# Shaping an antibody Fv against a MafI family immunity protein

The target is a MafI family immunity protein from Pseudomonadota: MDTLTRDEVFEIVGELDDAILLDLIATGATYGELLEACTWLSSDDAMGEILEHPPQGRVAELCDILSRMDWPDERD

The starting Fv, with its heavy and light chains each numbered sequentially: VH: QVQLVQSGAEVKKPGASVKVSCKAFGYKRKFNNIHWVRQAPGQGLEWVGWIFLRFSALRYAQKFQGRVTMTRDTSISTAYMELSRLRSDDTAVYYCARNSNPLFGQLDSWGQGTMVTVSS VL: DIQMTQSPSSVSASVGDRVTIACQASQYISDNLNWYQQRPGKAPQLLIYAASNLHSGVPSRFSGSGSGTDFTLTINSLQPEDFATYYCQQYENFTATFGGGTKLEIK

Computed backbone of the complex, before any changes:
Amino acid sequence: MDTLTRDEVFEIVGELDDAILLDLIATGATYGELLEACTWLSSDDAMGEILEHPPQGRVAELCDILSRMDWPDERD
Amino acid sequence: QVQLVQSGAEVKKPGASVKVSCKAFGYKRKFNNIHWVRQAPGQGLEWVGWIFLRFSALRYAQKFQGRVTMTRDTSISTAYMELSRLRSDDTAVYYCARNSNPLFGQLDSWGQGTMVTVSS
Amino acid sequence: DIQMTQSPSSVSASVGDRVTIACQASQYISDNLNWYQQRPGKAPQLLIYAASNLHSGVPSRFSGSGSGTDFTLTINSLQPEDFATYYCQQYENFTATFGGGTKLEIK
Repeated sequence: MDTLTRDEVFEIVGELDDAILLDLIATGATYGELLEACTWLSSDDAMGEILEHPPQGRVAELCDILSRMDWPDERD
Repeated sequence: QVQLVQSGAEVKKPGASVKVSCKAFGYKRKFNNIHWVRQAPGQGLEWVGWIFLRFSALRYAQKFQGRVTMTRDTSISTAYMELSRLRSDDTAVYYCARNSNPLFGQLDSWGQGTMVTVSS
Repeated sequence: DIQMTQSPSSVSASVGDRVTIACQASQYISDNLNWYQQRPGKAPQLLIYAASNLHSGVPSRFSGSGSGTDFTLTINSLQPEDFATYYCQQYENFTATFGGGTKLEIK
């Protein structure tokens, strides 16, 4: 399985800090796993509070890393 | 809940392009994954593709590859779908809908629809 | 792309009847199937996700079952508001496909 490249991270996520970029790549995750993580973060469902299939493995790790990005409208 | 409000009806001639907007309201998160689905009069639902409002990734259904362009403006929480080289069989209601879960792709919130009529 | 075949294309039934609608995938999709209800002139509404889970606010007379390639939507004791068109939808590999729809008409 091919692991993420810098270009693939940019294609999926867009602009992001180099530290976050490198951490995403360091997980050894695939293109599909990063895409899944982005979809999880777009969910209202609080990362599996009511789901039978919460994110696991590399997808959960990617979600944690992506959550460190600057998200100015994340306040409740 | 997320509420999706779409731009108004459009009448176009064959060969033109149309750009439909979909604005998301009521965010707890700004990362919505927005799908576009169309429905020709008296016909079924047809998936066009999806885009994220925050991230850069998108997907187009194979049928629309080369004619559809999806964009977004994160600052106003708005997704756009542009369909080019229109023909009469593109006449349809175009819906936007939000995907709430990556495992199942369920579309749990839908816009009101935008009627696009293509006629000579 | 995965093809989704719904049957029947239409069904006539009376209030109080039990109706079953079928959806078949052209290849294995596990339980990755959603059902939608569309009333005339309205946007579709999510009914069931992941083959068998009722979406919030959906009456318990609706149920879904199946896995793999063969799925069913069952409506027990039809109500007047249930006369609508029903669509199944799969979502494998970040790509969606809808079935052709089943129109449920009053007898």

Every structure and binding outcome here is a computer prediction, with nothing measured at the bench.

## 1. Heavy Lys28Arg

The first candidate, heavy Lys28Arg, is about level with the starting design by the score. In CDR-H1, the lysine only grazes target Asp73, Glu74 and Asp76. Arginine does much the same while also brushing target Arg75, and heavy Lys30 loses its contact with target Asp73. Exchanging one positive side chain for another probably matters little at such a loose edge. The starting Fv remains the working design.

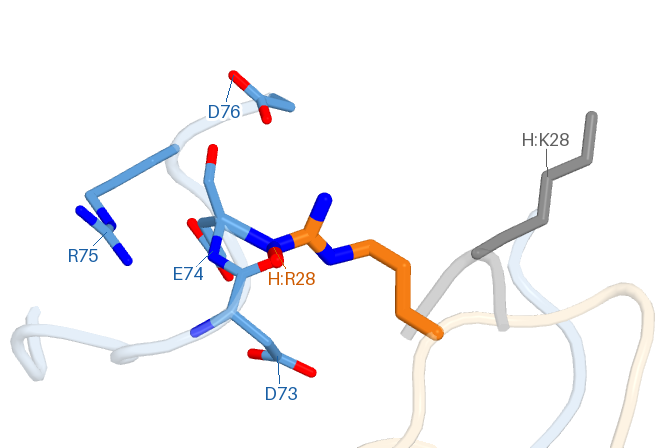
Heavy Lys28Arg, with the old side chain in gray, the new one in orange, and target Asp73, Glu74, Arg75 and Asp76 in blue. Here and below, any dashes link polar atoms that lie close in one sampled model; the text goes by what most predictions agree on, which may be fewer bonds.

## 2. Heavy Ser56Thr and Phe104Trp

Pairing heavy Ser56Thr with heavy Phe104Trp gives a better predicted binder. In CDR-H2, Ser56 already hydrogen-bonds to the target backbone at Ile12 and Gly14. Threonine extends that network to the backbone of target Phe10 and Glu11 and, with its extra methyl group, rests against Val13 and Gly14.

In CDR-H3, Phe104 hardly reaches target His53, whereas the larger tryptophan ring lies against it. Heavy Arg59 also gains a hydrogen bond to target Tyr31. Both replacements plausibly improve the fit, though this candidate cannot divide the credit. Both enter the working design.

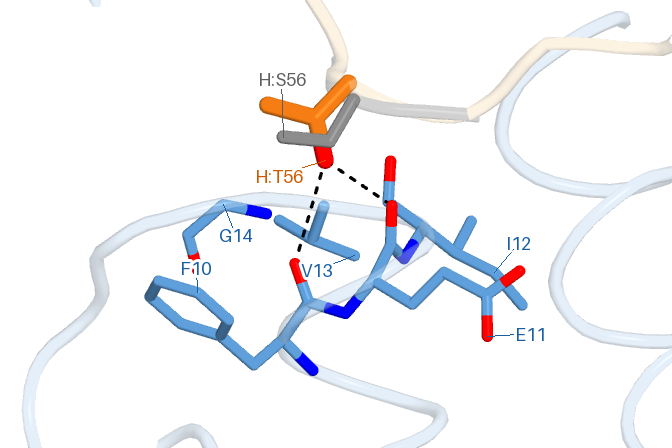
Heavy Ser56Thr beside the target stretch from Phe10 to Gly14.

## 3. Heavy Ser100Ile and Leu103Tyr

With heavy Ser100Ile and Leu103Tyr, both in CDR-H3, the candidate underperforms the working design in silico. Position 100 goes from a faint contact with target Ser43 to a backbone hydrogen bond. Tyr103 keeps the leucine's contact with target Trp40, adds His53 and Glu36, and hydrogen-bonds to that glutamate.

Elsewhere, heavy Phe55 trades target Leu41 for Met69, and heavy Arg59 loses its bond to target Tyr31. Given the local gains, the contacts do not readily explain the result. Neither replacement is kept.

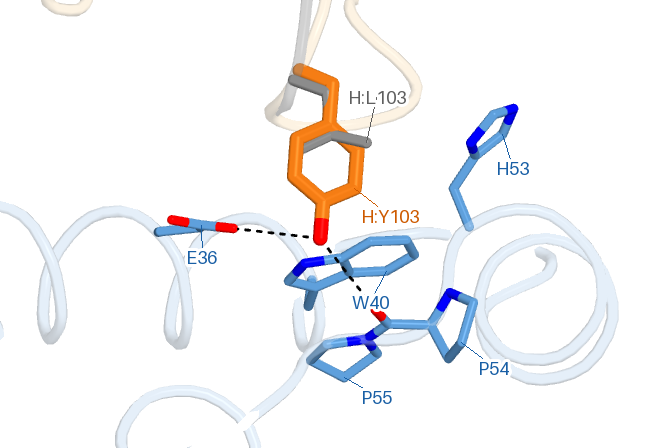
Heavy Leu103Tyr with target Glu36, Trp40, His53, Pro54 and Pro55.

## 4. Heavy Phe55Lys

The heavy Phe55Lys candidate is predicted to bind far more weakly. This CDR-H2 phenylalanine nestles among target Val13, Cys38, Leu41 and Trp71, a distinctly hydrophobic patch. With lysine there, the antibody cannot be placed reliably on the target, so its new contacts are unknown. Losing the ring and bringing a charge into oily surroundings is the likely cost. Phe55 stays.

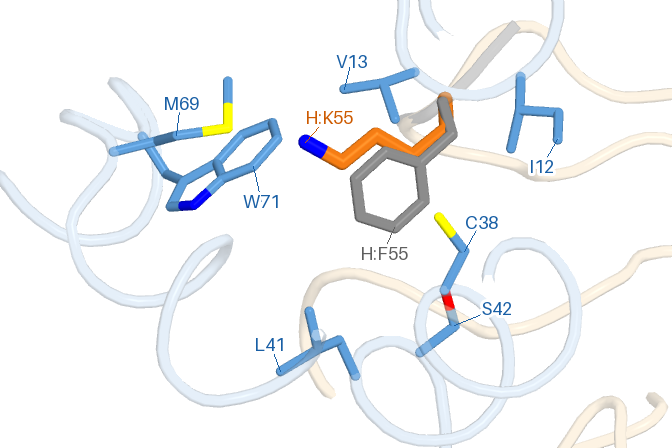
Heavy Phe55Lys laid onto the earlier design's pose, among target residues including Val13, Cys38, Leu41 and Trp71.

## 5. Heavy Arg59Leu

Heavy Arg59Leu, further along CDR-H2, is inferior by the score. Arginine both leans on target Tyr31 and hydrogen-bonds to it, while the shorter, nonpolar leucine finds no lasting partner. Heavy Phe31 and Phe52 also lose interactions with target Ser42. A new salt bridge between heavy Arg54 and target Glu74 apparently fails to cover these losses, and the working design keeps Arg59.

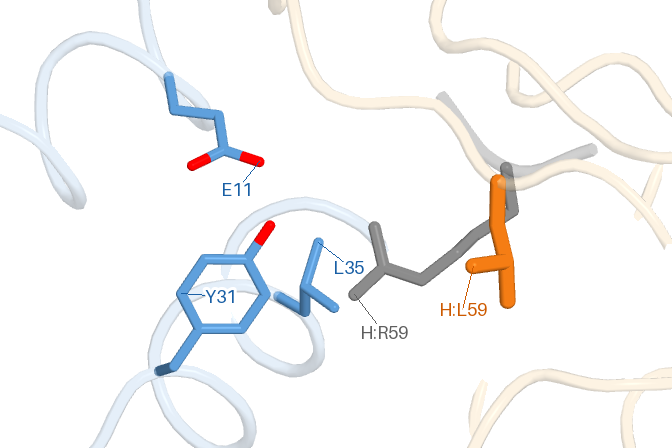
Heavy Arg59Leu near target Glu11, Tyr31 and Leu35.

## 6. Heavy Pro102Tyr

In CDR-H3, heavy Pro102Tyr makes a poorer predicted binder. The compact proline fits against target Glu36, Thr39 and Trp40. Tyrosine retains only Trp40 of these and reaches to His53.

Heavy Ser100 gains a backbone hydrogen bond with target Asp44, but heavy Phe52, Phe55 and Leu103 lose contact with target Ser42, Leu41 and Trp40, respectively. Such scattered changes suggest that proline's small, rigid ring helps seat the wider interface. It is retained.

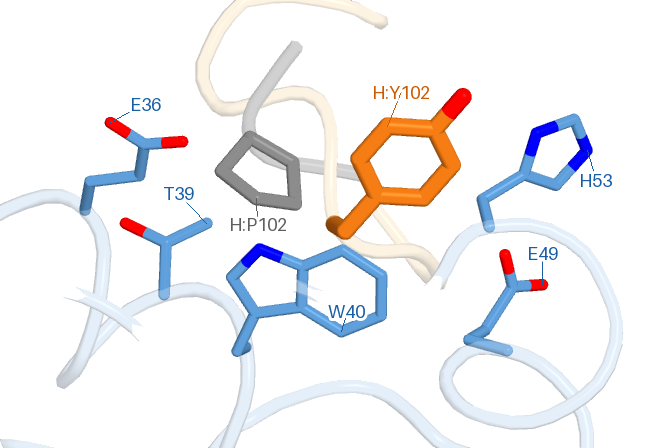
Heavy Pro102Tyr with target Glu36, Thr39, Trp40, Glu49 and His53.

## 7. Heavy Lys28Arg and Arg98Gly

Together, heavy Lys28Arg and Arg98Gly underperform by a wide margin in silico. Arg98 in CDR-H3 forms a salt bridge with target Asp44, and glycine leaves no stable contact in its place. The antibody shifts on the target, with position 28 skimming target Asp73 and Glu74 instead of Asp44 and Asp45. Heavy Pro102 exchanges target Glu36 for Ser43, and heavy Arg59 loses its hydrogen bond to target Tyr31.

Since Lys28Arg alone makes little difference in the starting design, Arg98Gly is the likelier cause, although it is not tested separately. The pair is dropped.

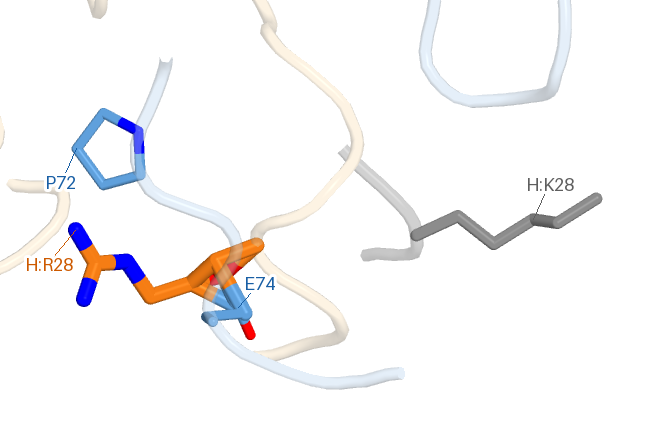
Heavy Lys28Arg near target Pro72 and Glu74, with the old binder laid onto the new pose.

## 8. Light Tyr49Leu

The framework replacement light Tyr49Leu yields a candidate predicted to bind more weakly. Tyrosine sits against target Leu51. Leucine holds that contact and adds target Met47, while light Asn53 also meets target Leu51.

Across the interface, however, heavy Trp50 parts from target Leu35 and heavy Arg59 no longer hydrogen-bonds to target Tyr31. The light chain's gains may come at the expense of the heavy chain's fit. Tyr49 remains.

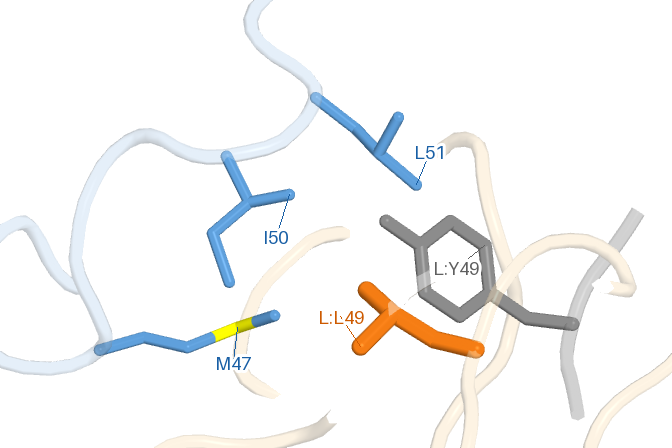
Light Tyr49Leu beside target Met47, Ile50 and Leu51.

## 9. Heavy Phe55Arg

By the score, heavy Phe55Arg is far inferior to the working design. As with lysine, no trustworthy arrangement of the complex emerges. Arginine's flat guanidinium group can stack on aromatic rings, but it seems a poor substitute for phenylalanine amid target Val13, Cys38, Leu41 and Trp71. Both results point to a patch that favors a nonpolar side chain over a positive one, and Phe55 is kept.

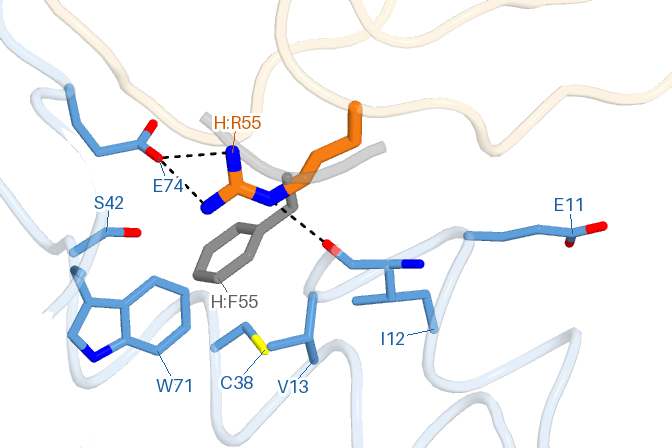
Heavy Phe55Arg among target residues including Ile12, Val13, Cys38 and Trp71.

## 10. Light Phe94Tyr

Light Phe94Tyr, in CDR-L3, produces a poorer predicted binder. Phenylalanine lies along a target helix at Gly32, Leu35 and Glu36. Tyrosine gives up the Gly32 contact, and heavy Pro102 loses touch with target Glu36. Glycine lets a ring approach a helix closely, so there may be little room for an added hydroxyl. The working design is unchanged.

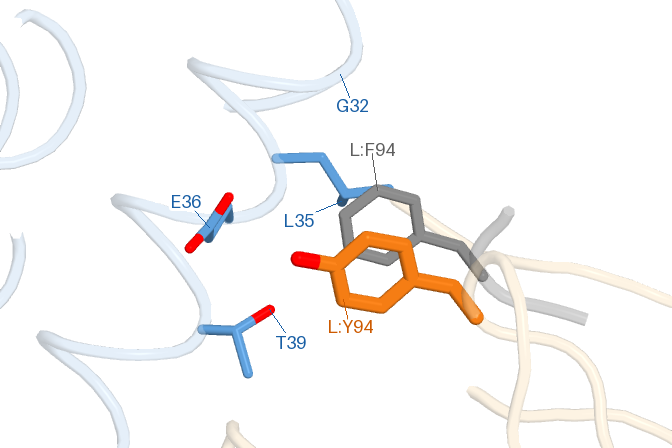
Light Phe94Tyr with target Gly32, Leu35, Glu36 and Thr39.

## 11. Heavy Phe31Arg

With heavy Phe31Arg in CDR-H1, the candidate is predicted to bind far more tightly. Phenylalanine makes a backbone hydrogen bond to target Ser42, but its ring rests against the acidic Asp73. Arginine preserves the hydrogen bond, lies along target Ser42 and Trp71, and forms a salt bridge with Glu74.

Its long side chain and charged tip appear well suited to a spot where an aromatic residue adjoins the target's acidic tail. Heavy Phe55 also picks up target Met69. The bond from heavy Arg59 to target Tyr31 disappears here too, so its loss alone is unlikely to explain the earlier setbacks. Arg31 joins the working design.

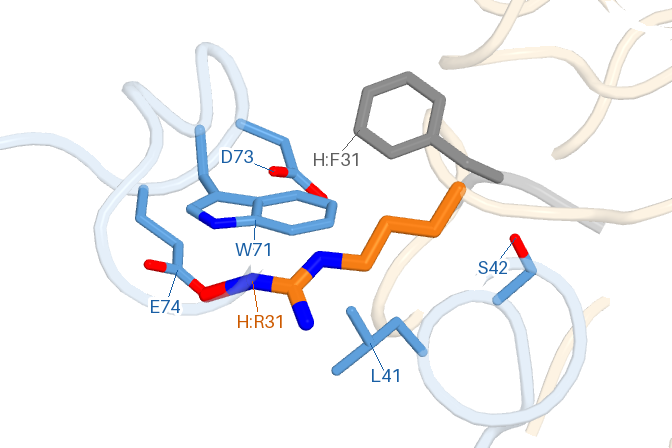
Heavy Phe31Arg with target Leu41, Ser42, Trp71, Asp73 and Glu74.

## 12. Heavy Tyr27Val and Ser100Leu

Combining heavy Tyr27Val and Ser100Leu gives a candidate that underperforms the new working design in silico. Position 27, in CDR-H1, has only a glancing contact with target Asp44 before and after. Leu100, like isoleucine earlier, turns a faint approach to target Ser43 into a backbone hydrogen bond.

Heavy Arg31 gains a bond to the backbone of target Leu41 and heavy Phe52 meets target Leu35, while light Phe94 leaves target Gly32. These mixed changes offer no clear cause, and neither replacement is carried forward.

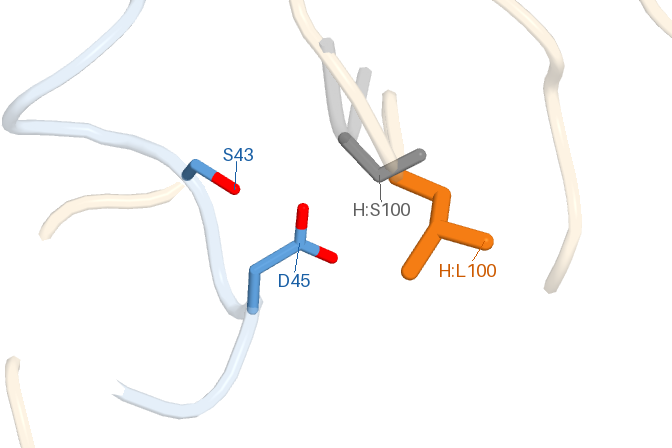
Heavy Ser100Leu near target Ser43 and Asp45.

## 13. Heavy Trp104Phe

Heavy Trp104Phe, a return to the starting residue, is inferior by the score. The smaller ring still contacts target His53, and heavy Phe52 gains target Leu35. However, heavy Pro102 loses target Glu36 and light Phe94 loses target Gly32.

This candidate isolates position 104 and shows that tryptophan contributes in the current design, perhaps by helping hold nearby loops against the target helix. Trp104 stays.

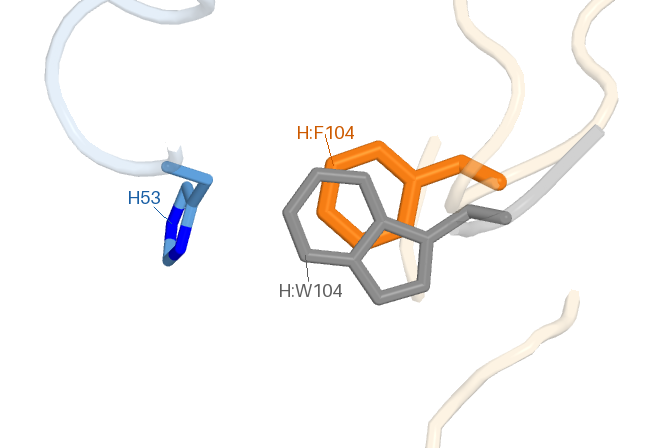
Heavy Trp104Phe beside target His53.

## 14. Heavy Leu103Ile

Predicted binding is essentially unchanged by heavy Leu103Ile. Leucine touches target Trp40 and His53, while isoleucine keeps only Trp40. A similarly sized aliphatic side chain against that tryptophan seems sufficient, possibly because heavy Trp104 already covers target His53. With no clear gain, the working design retains leucine.

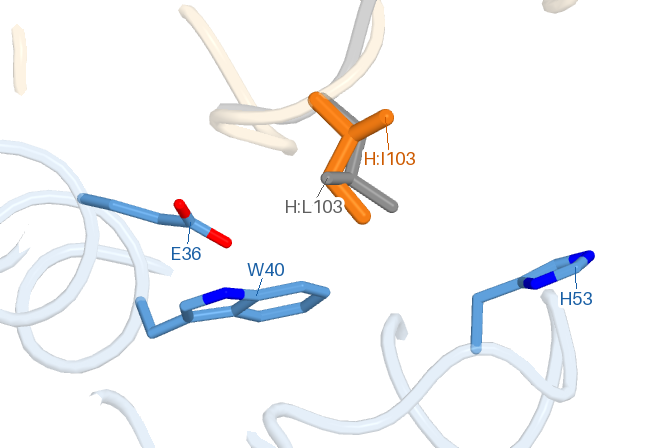
Heavy Leu103Ile with target Glu36, Trp40 and His53.

## 15. Heavy Ser100Gln and Trp104Phe

The candidate carrying heavy Ser100Gln and Trp104Phe is a poorer predicted binder. Where serine skims target Ser43, glutamine also approaches Asp44 and Ile50 without engaging any of them firmly. Position 104 moves from target His53 to Leu51.

Heavy Pro102 trades target Glu36 and Trp40 for Ser43, and light Phe94 loses target Gly32. New contacts from heavy Arg31 and Phe52 to target Leu41 and Leu35, respectively, apparently do not compensate. Trp104Phe already underperforms alone, so glutamine's share is uncertain. Both are set aside.

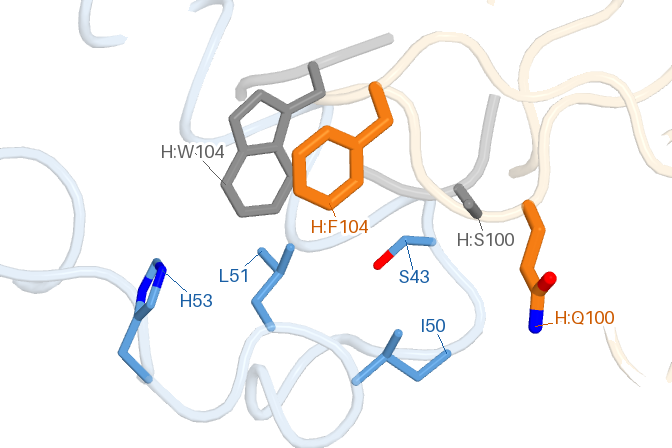
Heavy Ser100Gln and Trp104Phe with target Ser43, Ile50, Leu51 and His53.

## The resulting design

The best design overall is candidate 11, carrying heavy Phe31Arg, Ser56Thr and Phe104Trp. It is predicted to bind far more tightly than the starting Fv, and its interface is modelled with confidence.

Its sequence: VH: QVQLVQSGAEVKKPGASVKVSCKAFGYKRKRNNIHWVRQAPGQGLEWVGWIFLRFTALRYAQKFQGRVTMTRDTSISTAYMELSRLRSDDTAVYYCARNSNPLWGQLDSWGQGTMVTVSS VL: DIQMTQSPSSVSASVGDRVTIACQASQYISDNLNWYQQRPGKAPQLLIYAASNLHSGVPSRFSGSGSGTDFTLTINSLQPEDFATYYCQQYENFTATFGGGTKLEIK

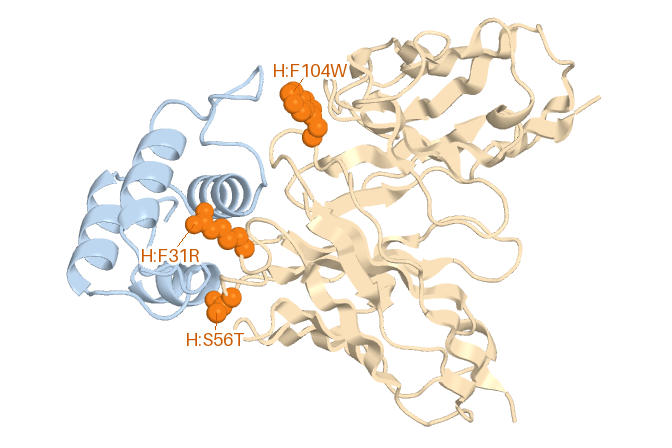
The whole final complex, with the target in pale blue, the binder in pale orange, and side chains that differ from the start as orange spheres.

## What this target wants from a binder

The predictions favor hydrophobic contacts flanked by well-placed positive charges. Heavy Phe55 supplies a nonpolar ring for target Val13, Cys38, Met69 and Trp71, with heavy Phe52 and Arg54 alongside. Arginine is favored at heavy 31, reaching target Glu74, and probably at heavy 98, pairing with target Asp44. Small residues at heavy 56 and 57, here threonine and alanine, hydrogen-bond to the target backbone around Ile12, although threonine's own benefit is never isolated.

Around target Glu36, Trp40 and His53, the preferred set is proline at heavy 102, leucine or isoleucine at heavy 103, and tryptophan at heavy 104. Light 94 does better with phenylalanine than tyrosine.

The predictions argue most strongly against a positive charge at heavy 55 and, with less certain attribution, against removing heavy Arg98. They also disfavor tyrosine at heavy 102 and leucine at heavy 59 or light 49. Every candidate that enlarges heavy Ser100 underperforms, though each carries another replacement too. Several poorer candidates gain contacts at the replaced residue while losing others farther away, so each replacement is best judged across the whole interface.